Engineer: The target is a PTS EIIA type-2 domain-containing protein from Lactobacillaceae: MHSFALSFNYHQLKEFMQMAIINENLIRLDADLATQEAVFQELSKMAYLNNRVTNQQVIVTGLKMREAETTTGFGNGIAIPHTKNKAVKKPTVIVLRNKQLINWHSLDGKPVNTIISLLVPVDRGDTHLRMLAKLSRQMMHHEFTDTLKFDDQQQILTTISAVLQEGQK

The starting binder is a nanobody: QVKLQESGGGLVQPGGSLRLSCASSVPNSFFLEMGWYRQAPGKQRELVAGIYFSIVTTYADSVKGRFTISRDDAKNTVFLQMNSLTTEDTAVYYCNATFLGPSRGREYWGQGTQVTVSS

Here is the predicted structure of the unmutated complex.
């Protein structure tokens, strides 16, 4: 059995990682940010450095504008900050786990240390949107949210990727 | 108690347009998923369009490019703009939403609004 890595040259693997909705570079589990604003800045920076968005400040503004409508605090220590934005080049999922708890004004009144963020382009790429819709439904399941809160990077990546692949068809 | 109320249905000629509205008795932020379903006579109910995380939209293949789902959170309302209607779009259209939080998986339906496309 050939390993997946042995069948790809470096250039092809790099392009594959940049096209995926989530990859290792979009997961950060060791953050130590003090405020919601700092989280939005970090999410935007991660997206920008991974060629997902064209402008960091536009994304920060989009996340803040969405948050101002209603809280994105899902509950149980989790927030789902998101924006549909012209600056998003590719649909993007970012997972960030923070060492300290941050006030998010969640509906359950609890602070947040686990973030799953969705950045969505304004165009209508139906396949990718169906994949993200499937991810939305998984938020109702303890097994999935426990993975976001407690598991390591590889388990998070594997779990989210499997959910996204179910939404392709 | 959560209530969803559809409006905007009616009779329209082929090629015409309608805009359906669904008003919610609670803020839209209480829902993880909101959407429009339809049921034609003698057929099973089918998903027409959905909105997830307030920003991720999906459409049935039969309506892509013709229908647009959107929401107005200040008015606790979700919309379905329907353009280029055909007789195959004739159905009762239902608003649906799935509640997030302590009532995980709880699903709410409106009473429906009739859309009739005929010459």
């Amino acid at each position: 059995m050939h390993s997946f890595a042995l069948s790809f040259n470096y250039h092809q693997l790099k392009e594959f990682m940049q096209m995926a909705i989530i990859n290792e570079n979009l997961i950060r589990l060791d953050a130590d940010l003090a405020t919601q604003e700092a989280v939005f800045q970090e999410l935007s920076k991660m997206a920008y450095l991974n060629n997902r968005v064209t402008n960091q400040q536009v994304i920060v503004t989009g996340l803040k504008m969405r948050e101002a409508e209603t809280t994105t605090g899902f509950g149980n220590g989790i927030a789902i900050p998101h924006t549909k934005n012209k600056a998003v080049k590719k649909p993007t999922v970012i997972v960030l786990r923070n060492k300290q708890l941050i006030n998010w004004h969640s509906l359950d009144g609890k602070p947040v240390n686990t973030i799953i963020s969705l950045l969505v382009p304004v165009d209508r790429g139906d396949t990718h949107l169906r994949m993200l819709a499937k991810l939305s439904r998984q938020m109702m399941h303890h097994e999935f949210t426990d993975t976001l809160k407690f598991d390591d990077q590889q388990q998070i990546l594997t779990t989210i990727s499997a959910v996204l692949q179910e939404g392709q068809k | 108690q959560v209530k969803l109320q559809e409006s905007g249905g009616g009779l329209v000629q082929p090629g015409g347009s309608l805009r359906l509205s669904c008003a919610s008795s609670v803020p839209n932020s209480f829902f993880l998923e909101m959407g429009w379903y339809r049921q034609a006579p003698g057929k099973q109910r089918e998903l027409v369009a959905g909105i997830y995380f307030s920003i991720v939209t999906t459409y049935a293949d039969s309506v892509k490019g013709r229908f647009t789902i959107s929401r107005d959170d200040a008015k606790n309302t979700v919309f379905l703009q329907m353009n280029s209607l055909t007789t195959e779009d004739t159905a009762v259209y239902y608003c649906n939403a799935t509640f997030l939080g302590p009532s995980r998986g709880r699903e709410y339906w409106g009473q429906g609004t009739q859309v009739t496309v005929s010459s």

How does it sit?

Analyst: Numbered sequentially, without an antibody scheme, its CDR2 sets F53 against target I80, L118 and M139, and I55 against target H82 and K84. In CDR1, E33 pairs with target R137, while L100 in CDR3 meets target F74. Every structure and effect here is computed, with no confirmation by experiment.

Engineer: Binder F30 has no steady contact, while F53 also touches target L135 and S136. What is the expected effect of F30R with F53G?

Analyst: Binding is expected to drop sharply. No reliable pose emerges, plausibly because glycine leaves that hydrophobic patch uncovered.

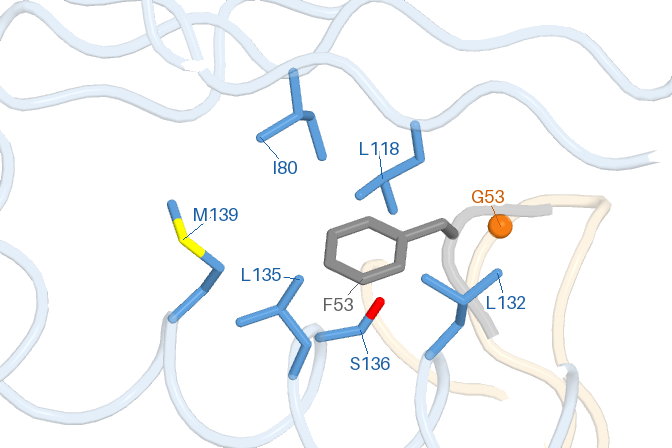
F53G near target I80, L118 and M139, with the old side chain gray, the new residue orange and target residues blue. These views use one predicted model apiece and draw its polar contacts as dashes; a bond that most other predictions lack is treated as absent in the text.

Engineer: S29 rests on target T70, and Y52 on target A133 and S136. Does S29T with Y52N weaken or strengthen binding?

Analyst: It greatly weakens predicted binding, leaving the placement uncertain. Asparagine may be too small and polar to replace a ring against the helix.

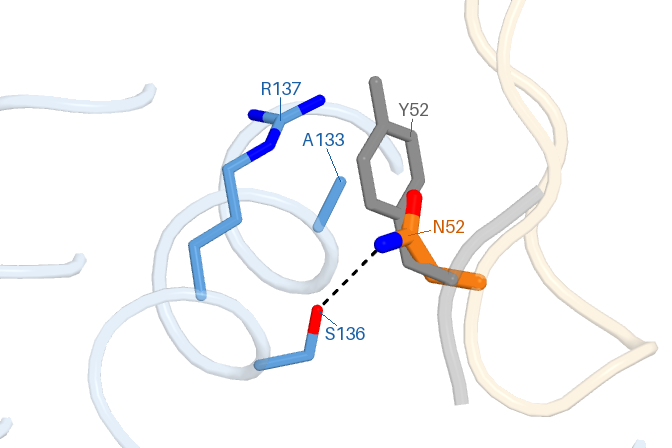
Y52N beside target A133, S136 and R137.

Engineer: L32 touches target S136 and M140, and G105 grazes the latter. Does L32Y with G105P improve affinity?

Analyst: Yes, predicted affinity is better, making this the current lead. Y32 reaches target F74, I80 and M139 and hydrogen-bonds to S136, while P105 contacts target F74 and M140. Both probably cover more nonpolar surface, though their shares are inseparable.

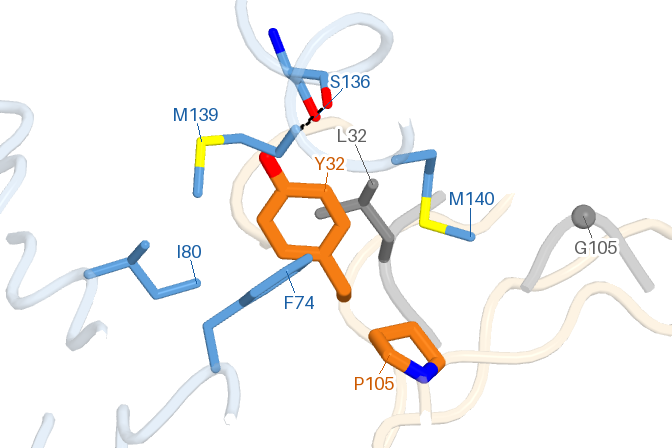
L32Y and G105P among target F74, S136 and M140.

Engineer: Y52 now lies along target A133, S136 and R137, and V56 on target L129 and L132. Is the Y52F, V56I mutant tighter or looser?

Analyst: Tighter, as modelled, and both mutations stay. F52 keeps the same partners and I56 adds target V120, suggesting that the hydroxyl is dispensable and the extra carbon useful.

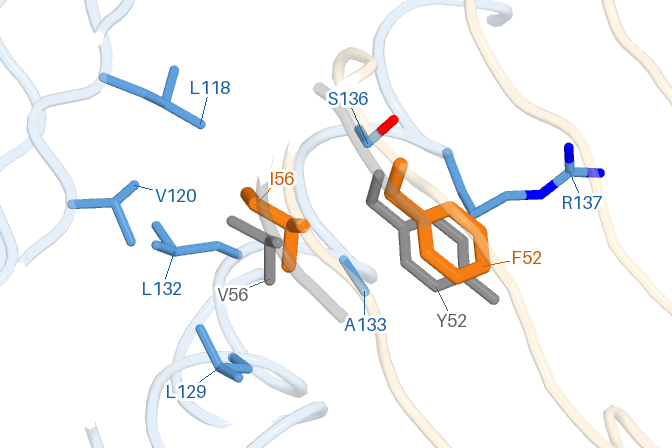
V56I and Y52F near target V120, L129 and A133.

Engineer: F30 leans on target L107, and P105 on target F74 and M140. Does the F30I, P105G mutant bind less well than the current lead?

Analyst: Yes, far less well in the prediction. I30 only brushes target L107, G105 has no stable partner, and Y32 loses target F74 and I80. Proline may help organize the neighbouring loops.

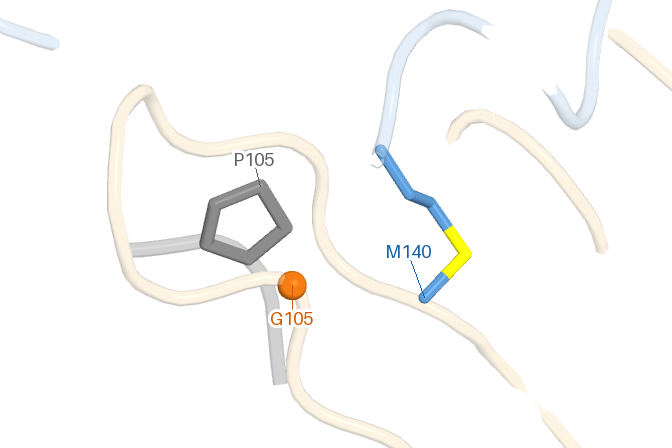
P105G near target M140, with the old binder laid onto the new pose.

Engineer: E33 bonds to target S136 and R137, and I56 touches target V120, L129 and L132. What should E33R with I56W do?

Analyst: It is expected to diminish binding greatly, with no dependable pose. Arginine may repel target R137, and tryptophan may be too bulky.

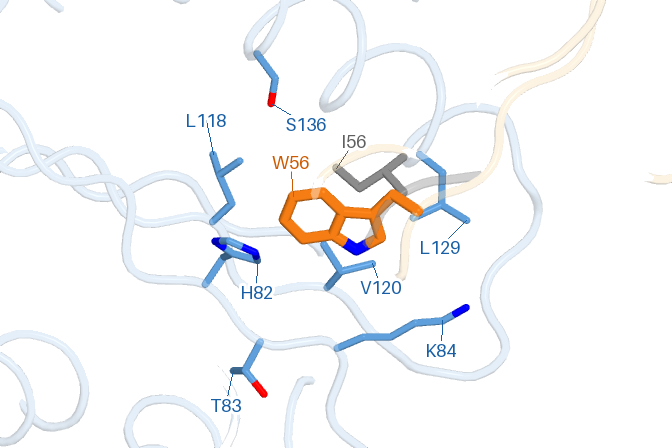
I56W near target H82, V120 and L129.

Engineer: L100 sits on target F74, and R106 skims target M140. Does L100D with R106H strengthen or weaken binding?

Analyst: Computed binding weakens severely, and no clear pose forms. Putting a carboxylate against an aromatic ring is a likely cost.

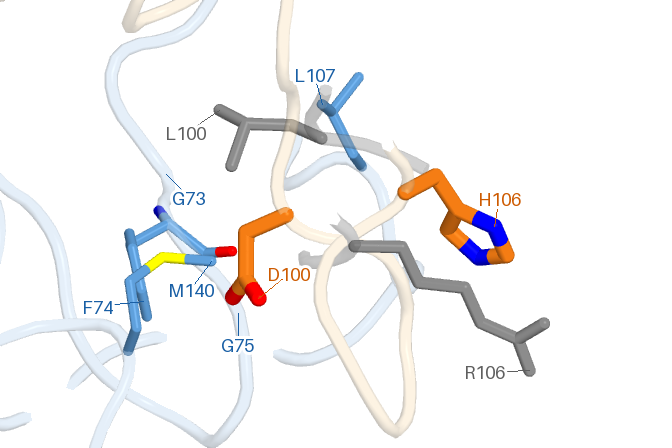
L100D and R106H near target F74 and M140.

Engineer: F53 covers the patch around target I80, and P105 meets target F74 and M140. Does F53H with P105E give better affinity?

Analyst: No, predicted affinity is much poorer, and the placement is unresolved. Both mutations bring polar groups to surfaces that probably prefer hydrocarbon.

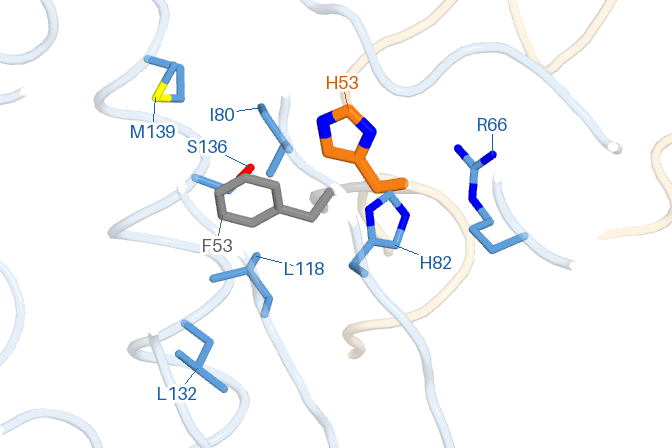
F53H among target I80, H82 and L118.

Engineer: I55 contacts target H82, T83, K84 and V120, with P105 placed as before. Is the I55D, P105F mutant tighter or looser?

Analyst: Much looser, by prediction. The pose shifts, D55 disengages, and F105 keeps only target M140. Aspartate probably cannot replace isoleucine's packing, even with a lysine nearby.

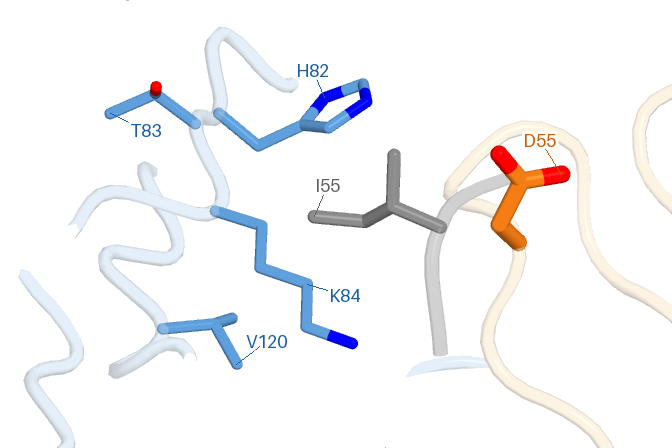
I55D beside target H82, K84 and V120.

Engineer: F30 touches target L107, F53 the target's I80 patch, T58 target L129 and R130, and T98 target M140. Does the F30G, F53L, T58D, T98V mutant bind less well?

Analyst: No, it is predicted to bind better and becomes the current lead. G30 loses contact, L53 meets target I80, H82 and S136, D58 forms a salt bridge with target R130, and V98 keeps target M140. Leucine apparently suffices and the charge pair may help, but no mutation is isolated.

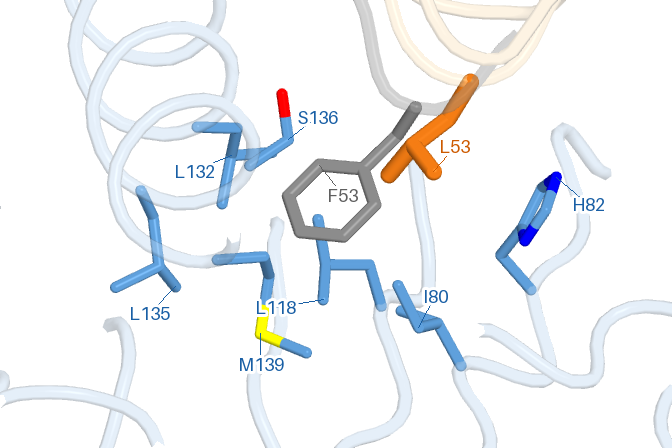
F53L among target I80, H82 and S136.

Engineer: L53 has those contacts, and P105 still touches target F74 and M140. What is expected of L53G with P105I?

Analyst: A large predicted loss of binding. The binder shifts, G53 merely grazes target H82, and I105 misses target F74. Removing leucine probably leaves a gap.

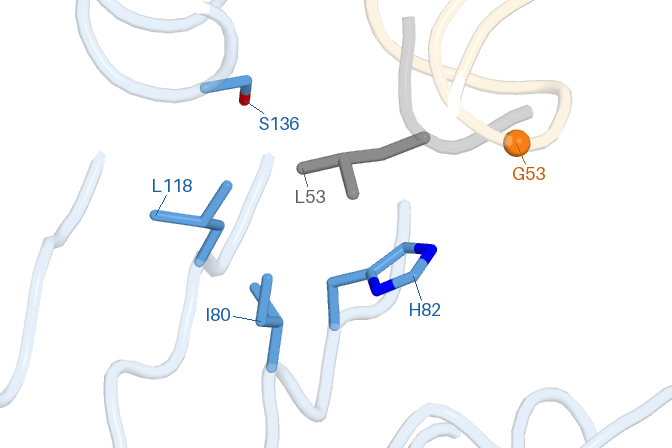
L53G near target I80, H82 and L118.

Engineer: F52 touches target A133 and R137, and I55 target H82 through K84 and V120. Y59's backbone bonds to target R130, and S103 brushes target D108. Do F52E, I55V, Y59T and S103P together weaken or strengthen binding?

Analyst: They greatly weaken modelled binding. E52 gains a salt bridge to target R137 and T59 keeps the backbone bond, but V55 loses target T83 and V120, and P103 has no lasting contact. The charge pair seemingly cannot offset poorer hydrophobic packing.

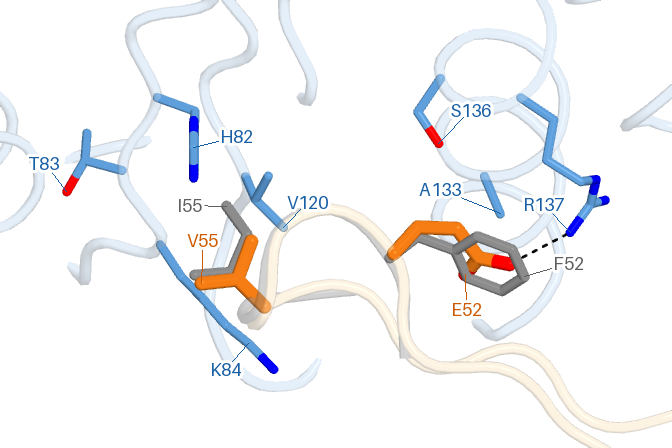
I55V and F52E near target K84, V120 and R137.

Engineer: From those same F52 and I55 contacts, does F52E with I55N improve affinity?

Analyst: No, computed affinity is far poorer, without a trustworthy pose. Both positions appear to need nonpolar side chains.

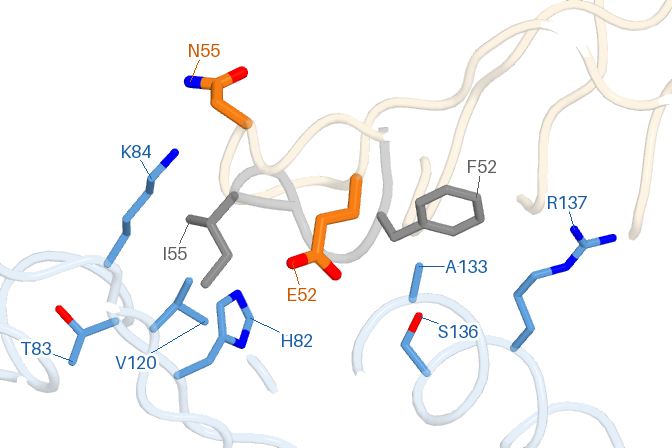
F52E and I55N near target H82 and R137, with the mutant laid onto the earlier design's pose.

Engineer: Y32 touches target F74, S136 and M139; L53, target I80, H82 and S136; I56, the patch around target L129; and D58, target R130. Is the Y32I, L53Y, I56V, D58W mutant tighter or looser?

Analyst: Far looser, as predicted. I32 retains only target F74, Y53 only target H82, V56 hardly makes contact, and W58 trades the salt bridge for target A133. Several losses probably add up.

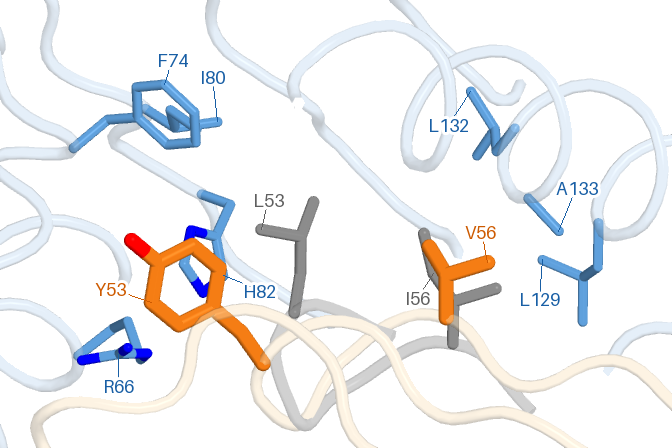
L53Y and I56V near target H82, L129 and L132.

Engineer: E33 pairs with target R137, and F99 has no steady partner. Does the E33F, F99V mutant bind less well?

Analyst: No, it is modelled to bind better, and both mutations carry forward. F33 and Y32 now touch target M140, while V99 stays out of contact. Enclosing the methionine may outweigh the lost salt bridge, though V99 could act indirectly.

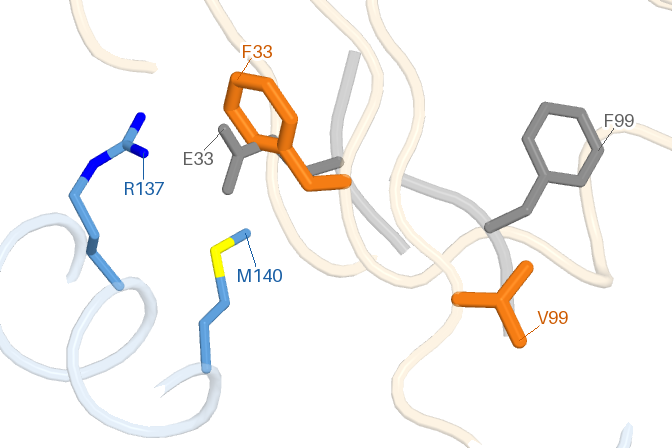
E33F and F99V with target R137 and M140.

Engineer: L53 contacts target F74, I80 and H82, V98 target M140, and P102 target D108. G101 shares a backbone hydrogen bond with target F74. What should L53Q, V98T, G101Q and P102I do?

Analyst: They are expected to diminish binding greatly. T98 and I102 keep their partners, but Q101 loses its bond, and Q53 loses target F74 and a backbone bond to target H82. Added polarity and an altered CDR3 shape may both contribute.

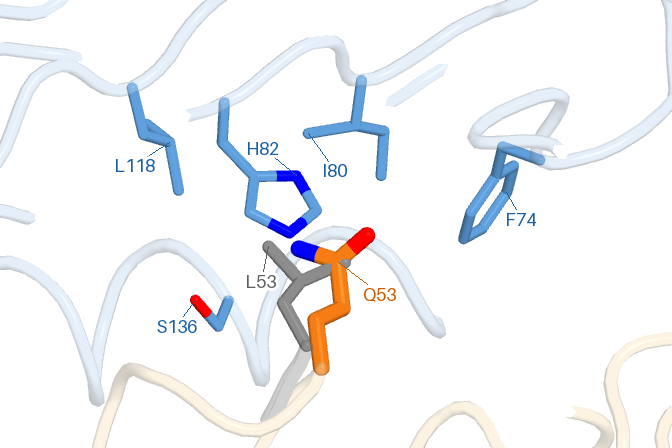
L53Q among target F74, I80 and H82.

Engineer: Which design is best overall?

Analyst: The one carrying F30G, L32Y, E33F, Y52F, F53L, V56I, T58D, T98V, F99V and G105P, predicted to bind far better than the start: QVKLQESGGGLVQPGGSLRLSCASSVPNSGFYFMGWYRQAPGKQRELVAGIFLSIITDYADSVKGRFTISRDDAKNTVFLQMNSLTTEDTAVYYCNAVVLGPSRPREYWGQGTQVTVSS

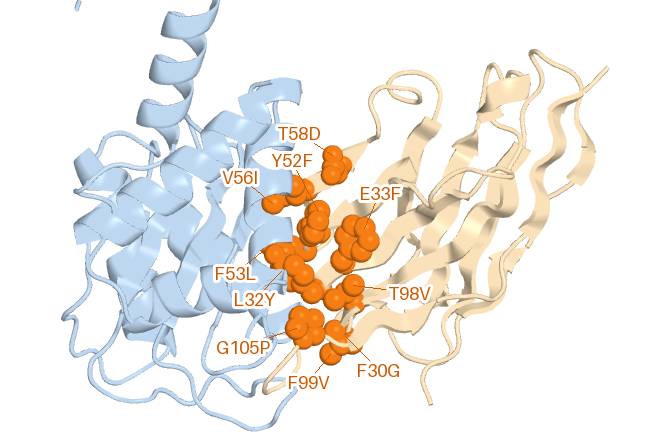
The final complex, with the target pale blue, the binder pale orange and side chains that differ from the start as orange spheres.

Engineer: What does this target want from a binder?

Analyst: The predictions favor a largely hydrophobic face, though mutations always come in groups, so individual roles are inferred. In CDR2, that means phenylalanine at 52 against the target's A133 helix, leucine or phenylalanine at 53 over target I80, and isoleucines at 55 and 56. Around target F74 and M140, they favor binder Y32, F33, L100 and P105, with G101 supplying a backbone bond. Acidic residues suit the area near target R130, although in the final design binder D61, rather than D58, makes that salt bridge. They disfavor glycine or polar groups at binder position 53, charged or small polar residues at 52, 55 and 100, and replacing P105.